Designing a minibinder for a Lishizhenia lipocalin-like protein

The target is a lipocalin-like domain-containing protein from Lishizhenia.

Target sequence: MRALYFTLLLLFLGGCEQSKLTQLKENLSGTWEVYDNNGNLFFREKWYTQDEKFLGEGQRFKNDELVFTEHIELKKMGKELFYVVEDVNPDPTSFKVLSYSSQEFLAENENNSFPKYIHYIIAPDSIHAIVYGNGDTMRFNMHRVN

Starting binder sequence: MEFDPNKDAANPTVEQVAVVLRMFIAGGLKKFLPADTKEEVIEELEELFGKEEVEELQKEYPELFERL

Folding the sequences together gives this model.
């Protein structure tokens, strides 16, 4: 009986942590958009699972034309979670996720000039995204389109 | 200083536009300002905020433009 209780306890602890990250990925998954005051598409951000990776893609639009793309991965490395931004030229920039729940994460890179912090607050139909550092803050409300 | 493009872009203060330029100089806003040269940065700022605002920015914050 003691071995069974010990085994069940270990399953509960592991299951709770994976369930939290799985729920965060589920809540973040989808396509999210920001429109300007004229109703034109400004940003699109898509999150999805592909080949066991959880990937993000951020896009900037100008006059209905795609003018910038960045690639993101929310990546577990050992016990730690990272928000990793890749672009064509420099090495990837990694932000360590300091804390998260099923609906929120805060990530940091102390060595980055700006932002030093990335904070997502996720509701079913919106993400409040906040980037900040050095006393300056930029925030977006992104709206789910699927 | 805080900037929200959904609320502030239509009638920004010069200080809010300076925040955007400061963030770009720090290397963090290529998605928001997809520009490679000083001239392209000025063009993007003018498109987002208007020529009058960028002229005031150059007057009030000339040191930021020198860093571009």
């Amino acid at each position: 009986m003691r071995a069974l209780y010990f085994t069940l306890l270990l399953l509960f602890l592991g299951g709770c942590e994976q369930s939290k990250l799985t729920q965060l990925k589920e809540n973040l998954s989808g396509t999210w958009e920001v429109y300007d005051n004229n109703g034109n598409l400004f940003f699109r951000e898509k999150w999805y699972t592909q080949d066991e990776k959880f990937l993000g893609e951020g896009q900037r639009f100008k006059n209905d034309e795609l003018v910038f793309t960045e690639h993101i991965e929310l990546k577990k490395m050992g016990k730690e979670l990272f928000y990793v931004v890749e672009d064509v030229n420099p090495d990837p920039t990694s932000f360590k996720v300091l804390s998260y729940s099923s609906q929120e994460f805060l990530a940091e890179n102390e060595n980055n000039s700006f932002p030093k912090y990335i904070h997502y607050i996720i509701a079913p139909d919106s993400i409040h995204a906040i980037v900040y550092g050095n006393g300056d803050t930029m925030r977006f409300n992104m709206h789910r389109v699927n | 200083m805080e900037f929200d493009p959904n609320k502030d872009a239509a009638n920004p203060t010069v200080e809010q536009v300076a925040v955007v330029l400061r963030m770009f100089i720090a290397g963090g806003l290529k998605k928001f300002l997809p520009a490679d040269t000083k001239e392209e940065v000025i063009e993007e700022l003018e498109e987002l905020f208007g020529k009058e605002e960028v002229e005031e920015l150059q007057k009030e914050y000339p040191e930021l433009f020198e860093r571009l």

Every structure and outcome here is a computed prediction, and none has been confirmed by experiment.

Does substituting E to D at position 2 and P to Y at position 34 hurt the binder's predicted binding? Yes, badly, so the starting design stays. In it, binder E2 lies in a strand against target T137 and forms a salt bridge with target R139, while binder P34 rests on target V67 from a loop. The variant cannot be placed reliably on the target, so there are no new contacts to explain the loss.

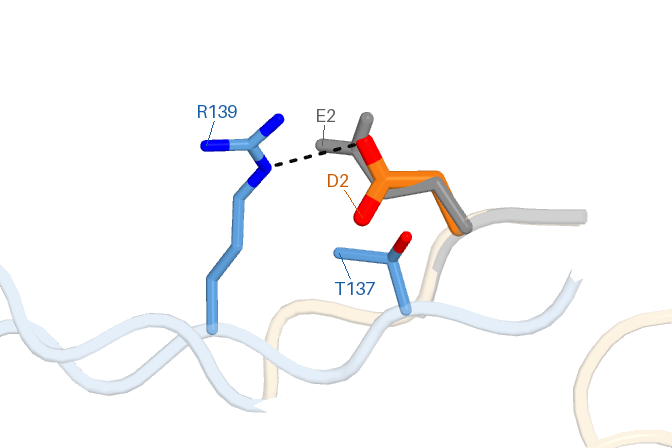
E to D at position 2 beside target T137 and R139, with the old side chain gray, the new one orange and target residues blue. These views use one predicted model apiece and draw its polar contacts as dashes; a bond that most other predictions lack is treated as absent in the text.

If the starting design acquires V to Y at position 19 and K to V at position 31, which way does predicted binding move? Sharply downward. Binder V19, in the second helix, touches target D136. Binder K31 reaches from a loop across target F43, G58 and F68 and pairs with target E45 and E70. With both replaced, no dependable complex emerges, and the cause stays open.

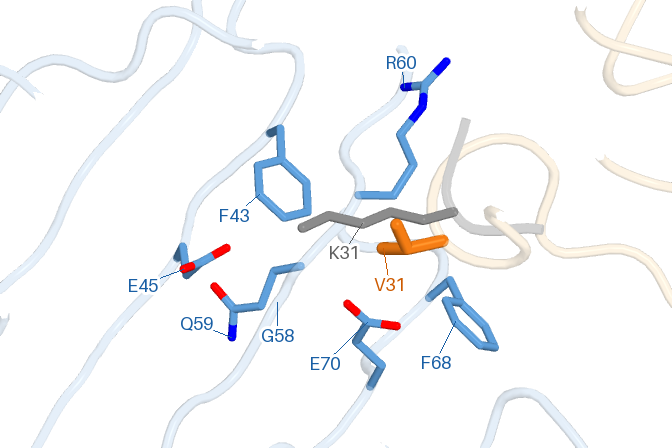
K to V at position 31, with target F43, E45, F68 and E70.

Is the variant with P to F at position 5 and M to F at position 23 predicted to be a stronger binder? Yes, far stronger, and both substitutions are carried forward. In the binder's first helix, P5 touches only target F140, whereas F5 also reaches target V34, D36 and F42 and makes a backbone hydrogen bond with target R139. Unlike proline, phenylalanine has a backbone NH to donate.

In the second helix, binder F23 keeps methionine's contacts with target F114, D136 and M138 and trades T137 for V131. Elsewhere, binder N6 gains a hydrogen bond to target N141, and binder K31 gains one to target R60 while losing its salt bridge with target E45. The rings plausibly cover the hydrophobic surface more fully, though their contributions cannot be separated.

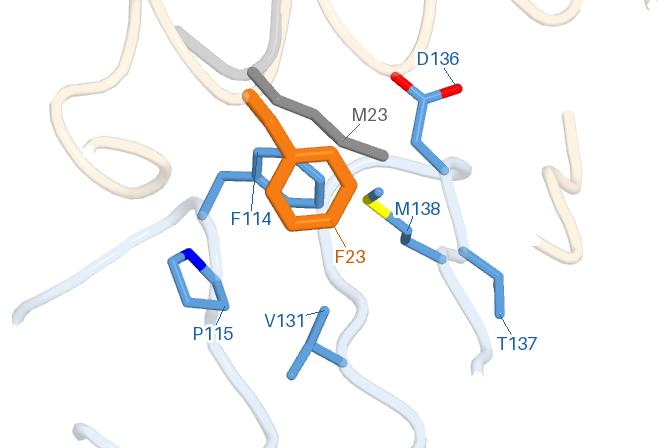
M to F at position 23, with target F114, V131, D136 and M138.

Do E to A at position 2 and F to V at position 5 hurt the best design so far? Yes, predicted binding falls steeply. Binder A2 loses the salt bridge with target R139. Binder V5 keeps the backbone bond and still meets target V34, F42 and F140, but not D36. The missing charge, the smaller hydrophobic side chain or both may be responsible.

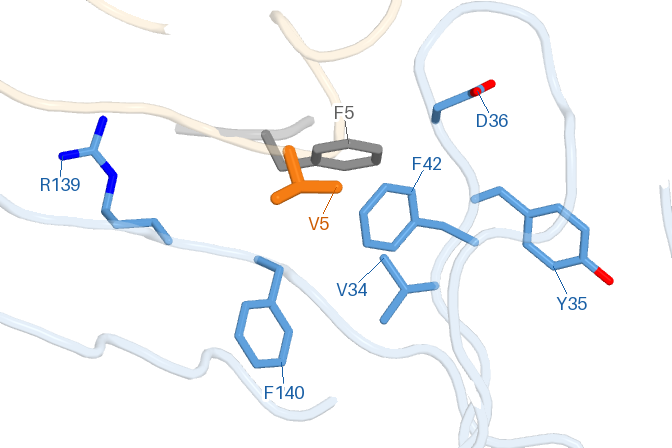
F to V at position 5, with target V34, D36, F42 and F140.

Suppose the best design so far takes A to V at position 9 and L to W at position 29: where does predicted binding go? Probably nowhere, and neither is kept. Binder position 9, in the first helix, only grazes target N37 with either side chain. In the loop, binder W29 touches target V131 where L29 touches target M138, so the added bulk seems merely to exchange one hydrophobic contact for another.

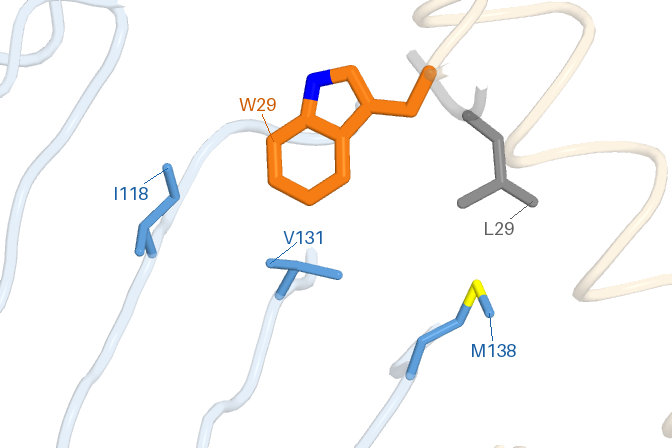
L to W at position 29, with target I118, V131 and M138.

Do F to L at position 32 and L to F at position 48 make a stronger predicted binder? No, a much weaker one. Binder L32 still meets target F42, M138 and F140 from the loop, but lacks the backbone hydrogen bond that F32 makes to target R60. In the third helix, binder F48 touches target F42 just as leucine does. The hydrophobic partners are unchanged, which suggests that shape matters around target F42.

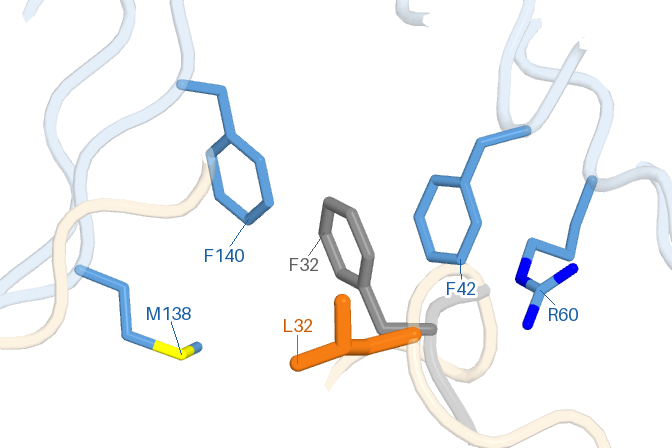
F to L at position 32, with target F42, R60, M138 and F140.

Does predicted binding suffer from E to A at position 2 with F to Y at position 23? Yes, it drops. Binder A2 again gives up the salt bridge with target R139. Binder Y23 keeps target F114 and M138 and adds P115, but leaves V131 and D136. A hydroxyl may suit this largely nonpolar patch poorly, although the lost salt bridge could also account for the result.

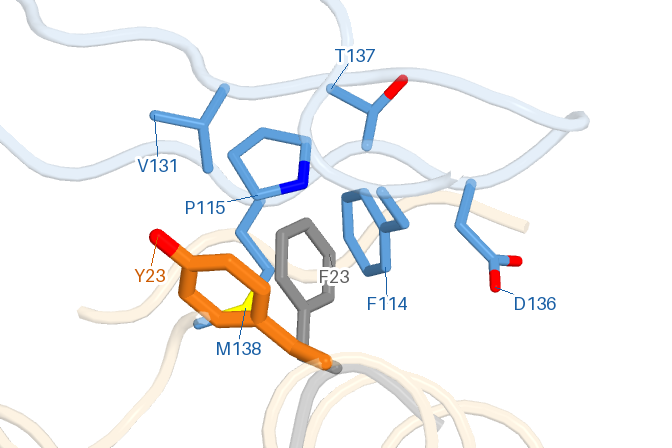
F to Y at position 23, with target F114, P115, V131 and M138.

Were the best design so far to acquire F to V at position 5 and P to A at position 34, which way would binding move? Far downward, the prediction says. Binder V5 loses target V34 and D36 and picks up M138, while binder A34 keeps target R60 and V67 and adds K62. The whole binder shifts, and its A26 and L29 part from target F114 and M138, respectively. Both steps with V5 fare poorly, hinting that the ring matters, but neither tests it alone.

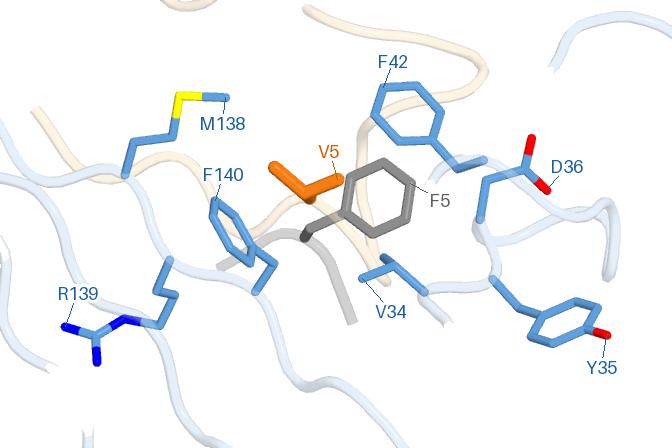
F to V at position 5, with target V34, F42, M138 and F140.

Is the variant with F to A at position 3 and D to N at position 4 expected to bind more strongly? No, far more weakly. Binder F3 pairs its backbone with target T137 and R139 and lays its ring on target M138, while binder D4 leans on target R139. The variant has no trustworthy placement. The original side chains may help secure the strand pairing, but no new contacts are available to show it.

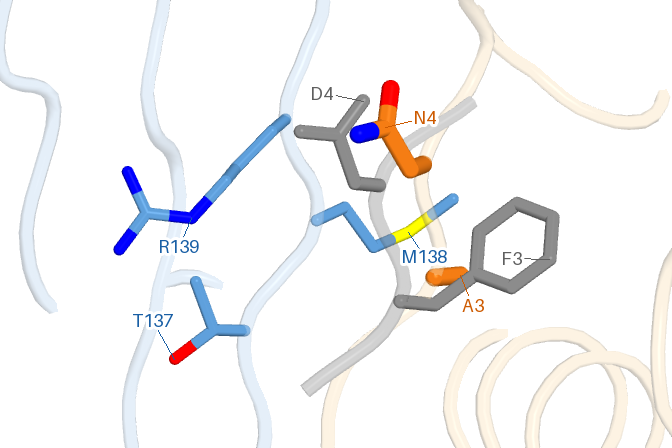
F to A at position 3 and D to N at position 4, with target T137, M138 and R139.

Does substituting D to Q at position 4 and K to Q at position 31 hurt? Yes, computed binding weakens. Binder Q4 still lies against target R139, now without a complementary charge. Binder Q31 retains target F43, F68 and the backbone bond to R60, but loses the salt bridge with target E70. Both charges disappear together, so this step does not show that either is needed on its own.

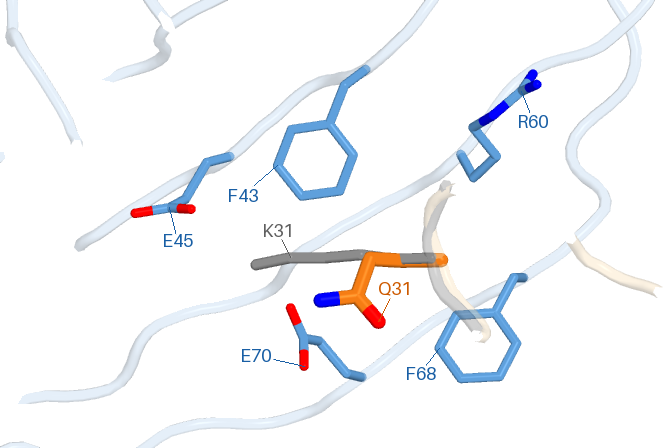
K to Q at position 31, with target F43, R60, F68 and E70.

If F to M at position 32 and E to Q at position 44 enter the best design so far, where does predicted binding head? Downward, most likely. Binder M32 stays on target F42 and F140 but loses M138 and the backbone bond to R60. In the third helix, binder Q44 only brushes target R60 and K62, whereas E44 forms a salt bridge with K62. Poorer hydrophobic coverage and lost charge pairing are both plausible causes.

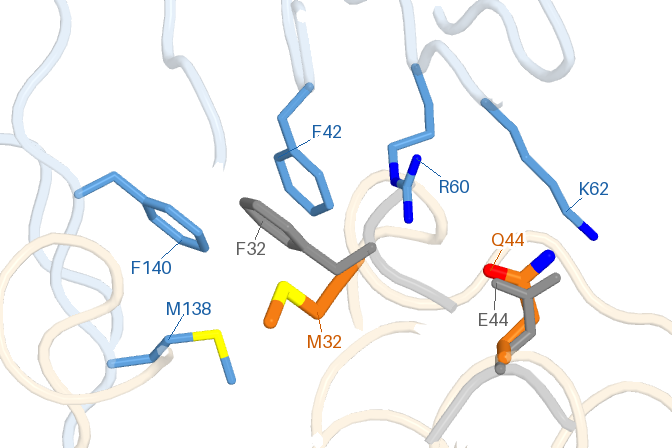
F to M at position 32 and E to Q at position 44, with target F42, R60, K62, M138 and F140.

Is modelled binding stronger with E to D at position 2 and L to R at position 48? No, it is much weaker. Binder D2 preserves the contact with target T137 and the salt bridge with target R139. Binder R48 still meets target F42, but brings a positive charge close to target R60. Repulsion is a reasonable inference, though the shorter acid at position 2 cannot be cleared.

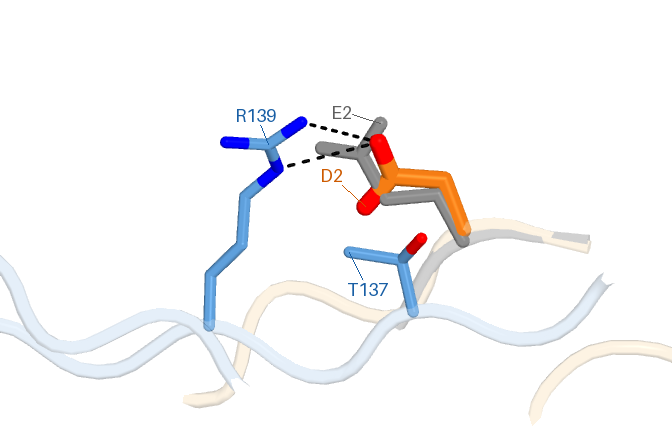
E to D at position 2, with target T137 and R139.

Do R to S at position 22 and K to T at position 30 harm predicted binding? Yes, severely. In the second helix, binder S22 cannot replace the salt bridge from R22 to target D136. In the loop, binder T30 leaves target F68 and scarcely reaches E70. Binder K31 regains target E45 but loses its backbone bond to target R60. The long side chains may supply reach that these short replacements lack.

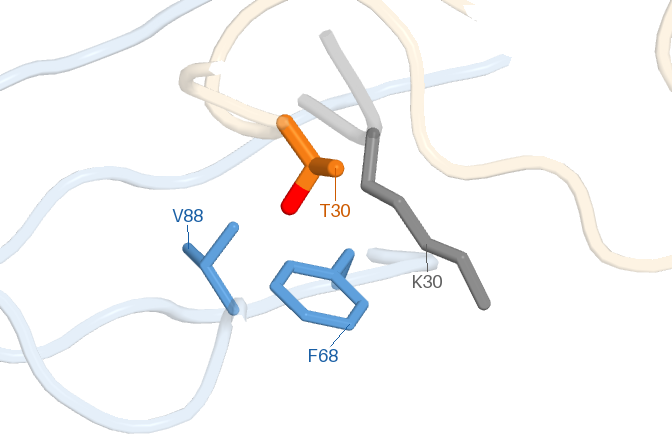
K to T at position 30, with target F68 and V88.

Given F to L at position 3 and V to A at position 19, which way is binding expected to move? A long way down. Binder L3 keeps the backbone pairing with target T137 and R139 but no longer covers M138, and binder A19 draws back from target D136. Binder F5 and A26 also lose target F140 and F114, respectively. Backbone pairing appears to need side-chain packing around it.

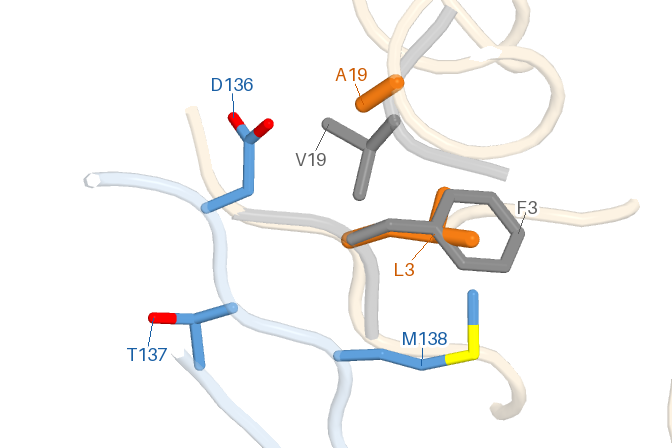
F to L at position 3 and V to A at position 19, with target D136, T137 and M138.

Is the variant with F to W at position 3 and F to Y at position 23 a stronger binder? No, it is predicted to be far weaker. Both binder phenylalanines contact target M138, one from the strand and one from the second helix. Larger, more polar rings might crowd that shared site, but the variant's placement is too uncertain to confirm this.

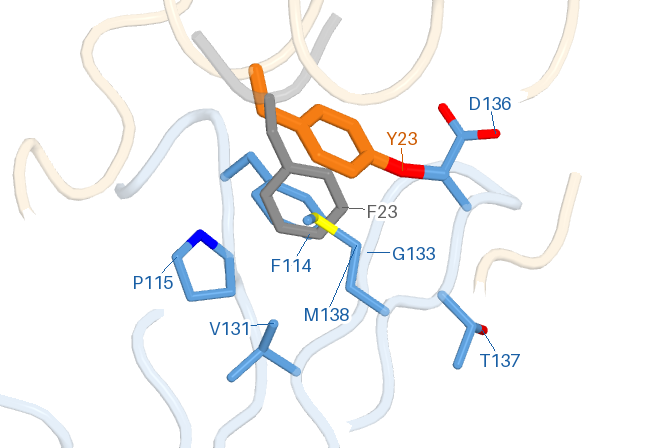
F to Y at position 23, with target F114, V131, D136 and M138.

Does substituting L to M at position 29 and K to A at position 31 hurt predicted binding? No, it helps, and both are kept. In the loop, binder M29 holds leucine's contact with target M138, which binder V20 now touches too. Binder A31 keeps target F68 and the backbone bond to R60 while giving up F43 and the E70 salt bridge, so that bridge is dispensable in this combination. Flexible methionine may fit better, or alanine may avoid the cost of partly burying a charge; the contacts do not settle which.

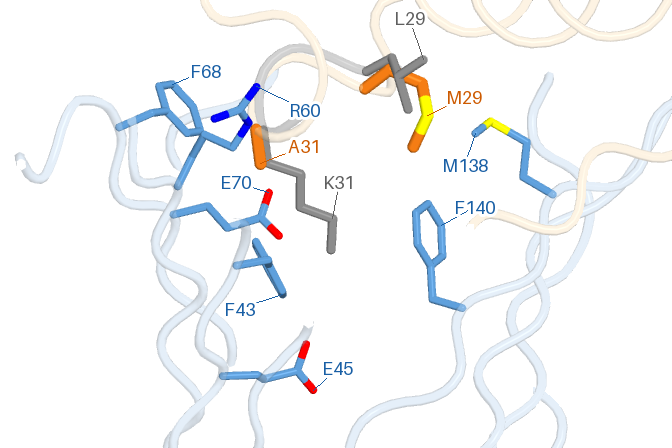
K to A at position 31 and L to M at position 29, with target F43, R60, F68, E70 and M138.

The best design overall carries F5, F23, M29 and A31. Its interface is modelled with confidence, and it is predicted to bind far better than the start.

Final binder sequence: MEFDFNKDAANPTVEQVAVVLRFFIAGGMKAFLPADTKEEVIEELEELFGKEEVEELQKEYPELFERL

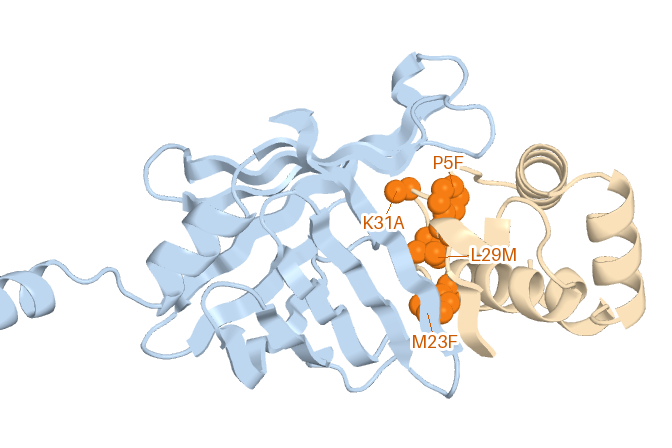
The whole final complex, with the target pale blue, the binder pale orange and the side chains that differ from the start as orange spheres.

The predictions favor a binder whose opening residues pair, backbone to backbone, with target G135, T137 and R139. They favor phenylalanine at binder positions 3, 5, 23 and 32, covering the hydrophobic surface formed by target V34, F42, F114, V131, M138 and F140. Around this core, the preferred design pairs binder E2 with target R139, binder R22 with target D136, and binder E44 and E47 with target K62. It keeps nonpolar side chains at binder positions 19 and 48, and a loop with flexible M29, long K30 and small A31.

Because the substitutions come in pairs, advice on any single position is an inference. Within that limit, the predictions argue against shrinking those phenylalanines or making them bulkier and more polar, removing the salt bridges at binder positions 2, 22 and 44, or placing a positive charge at position 48, near target R60.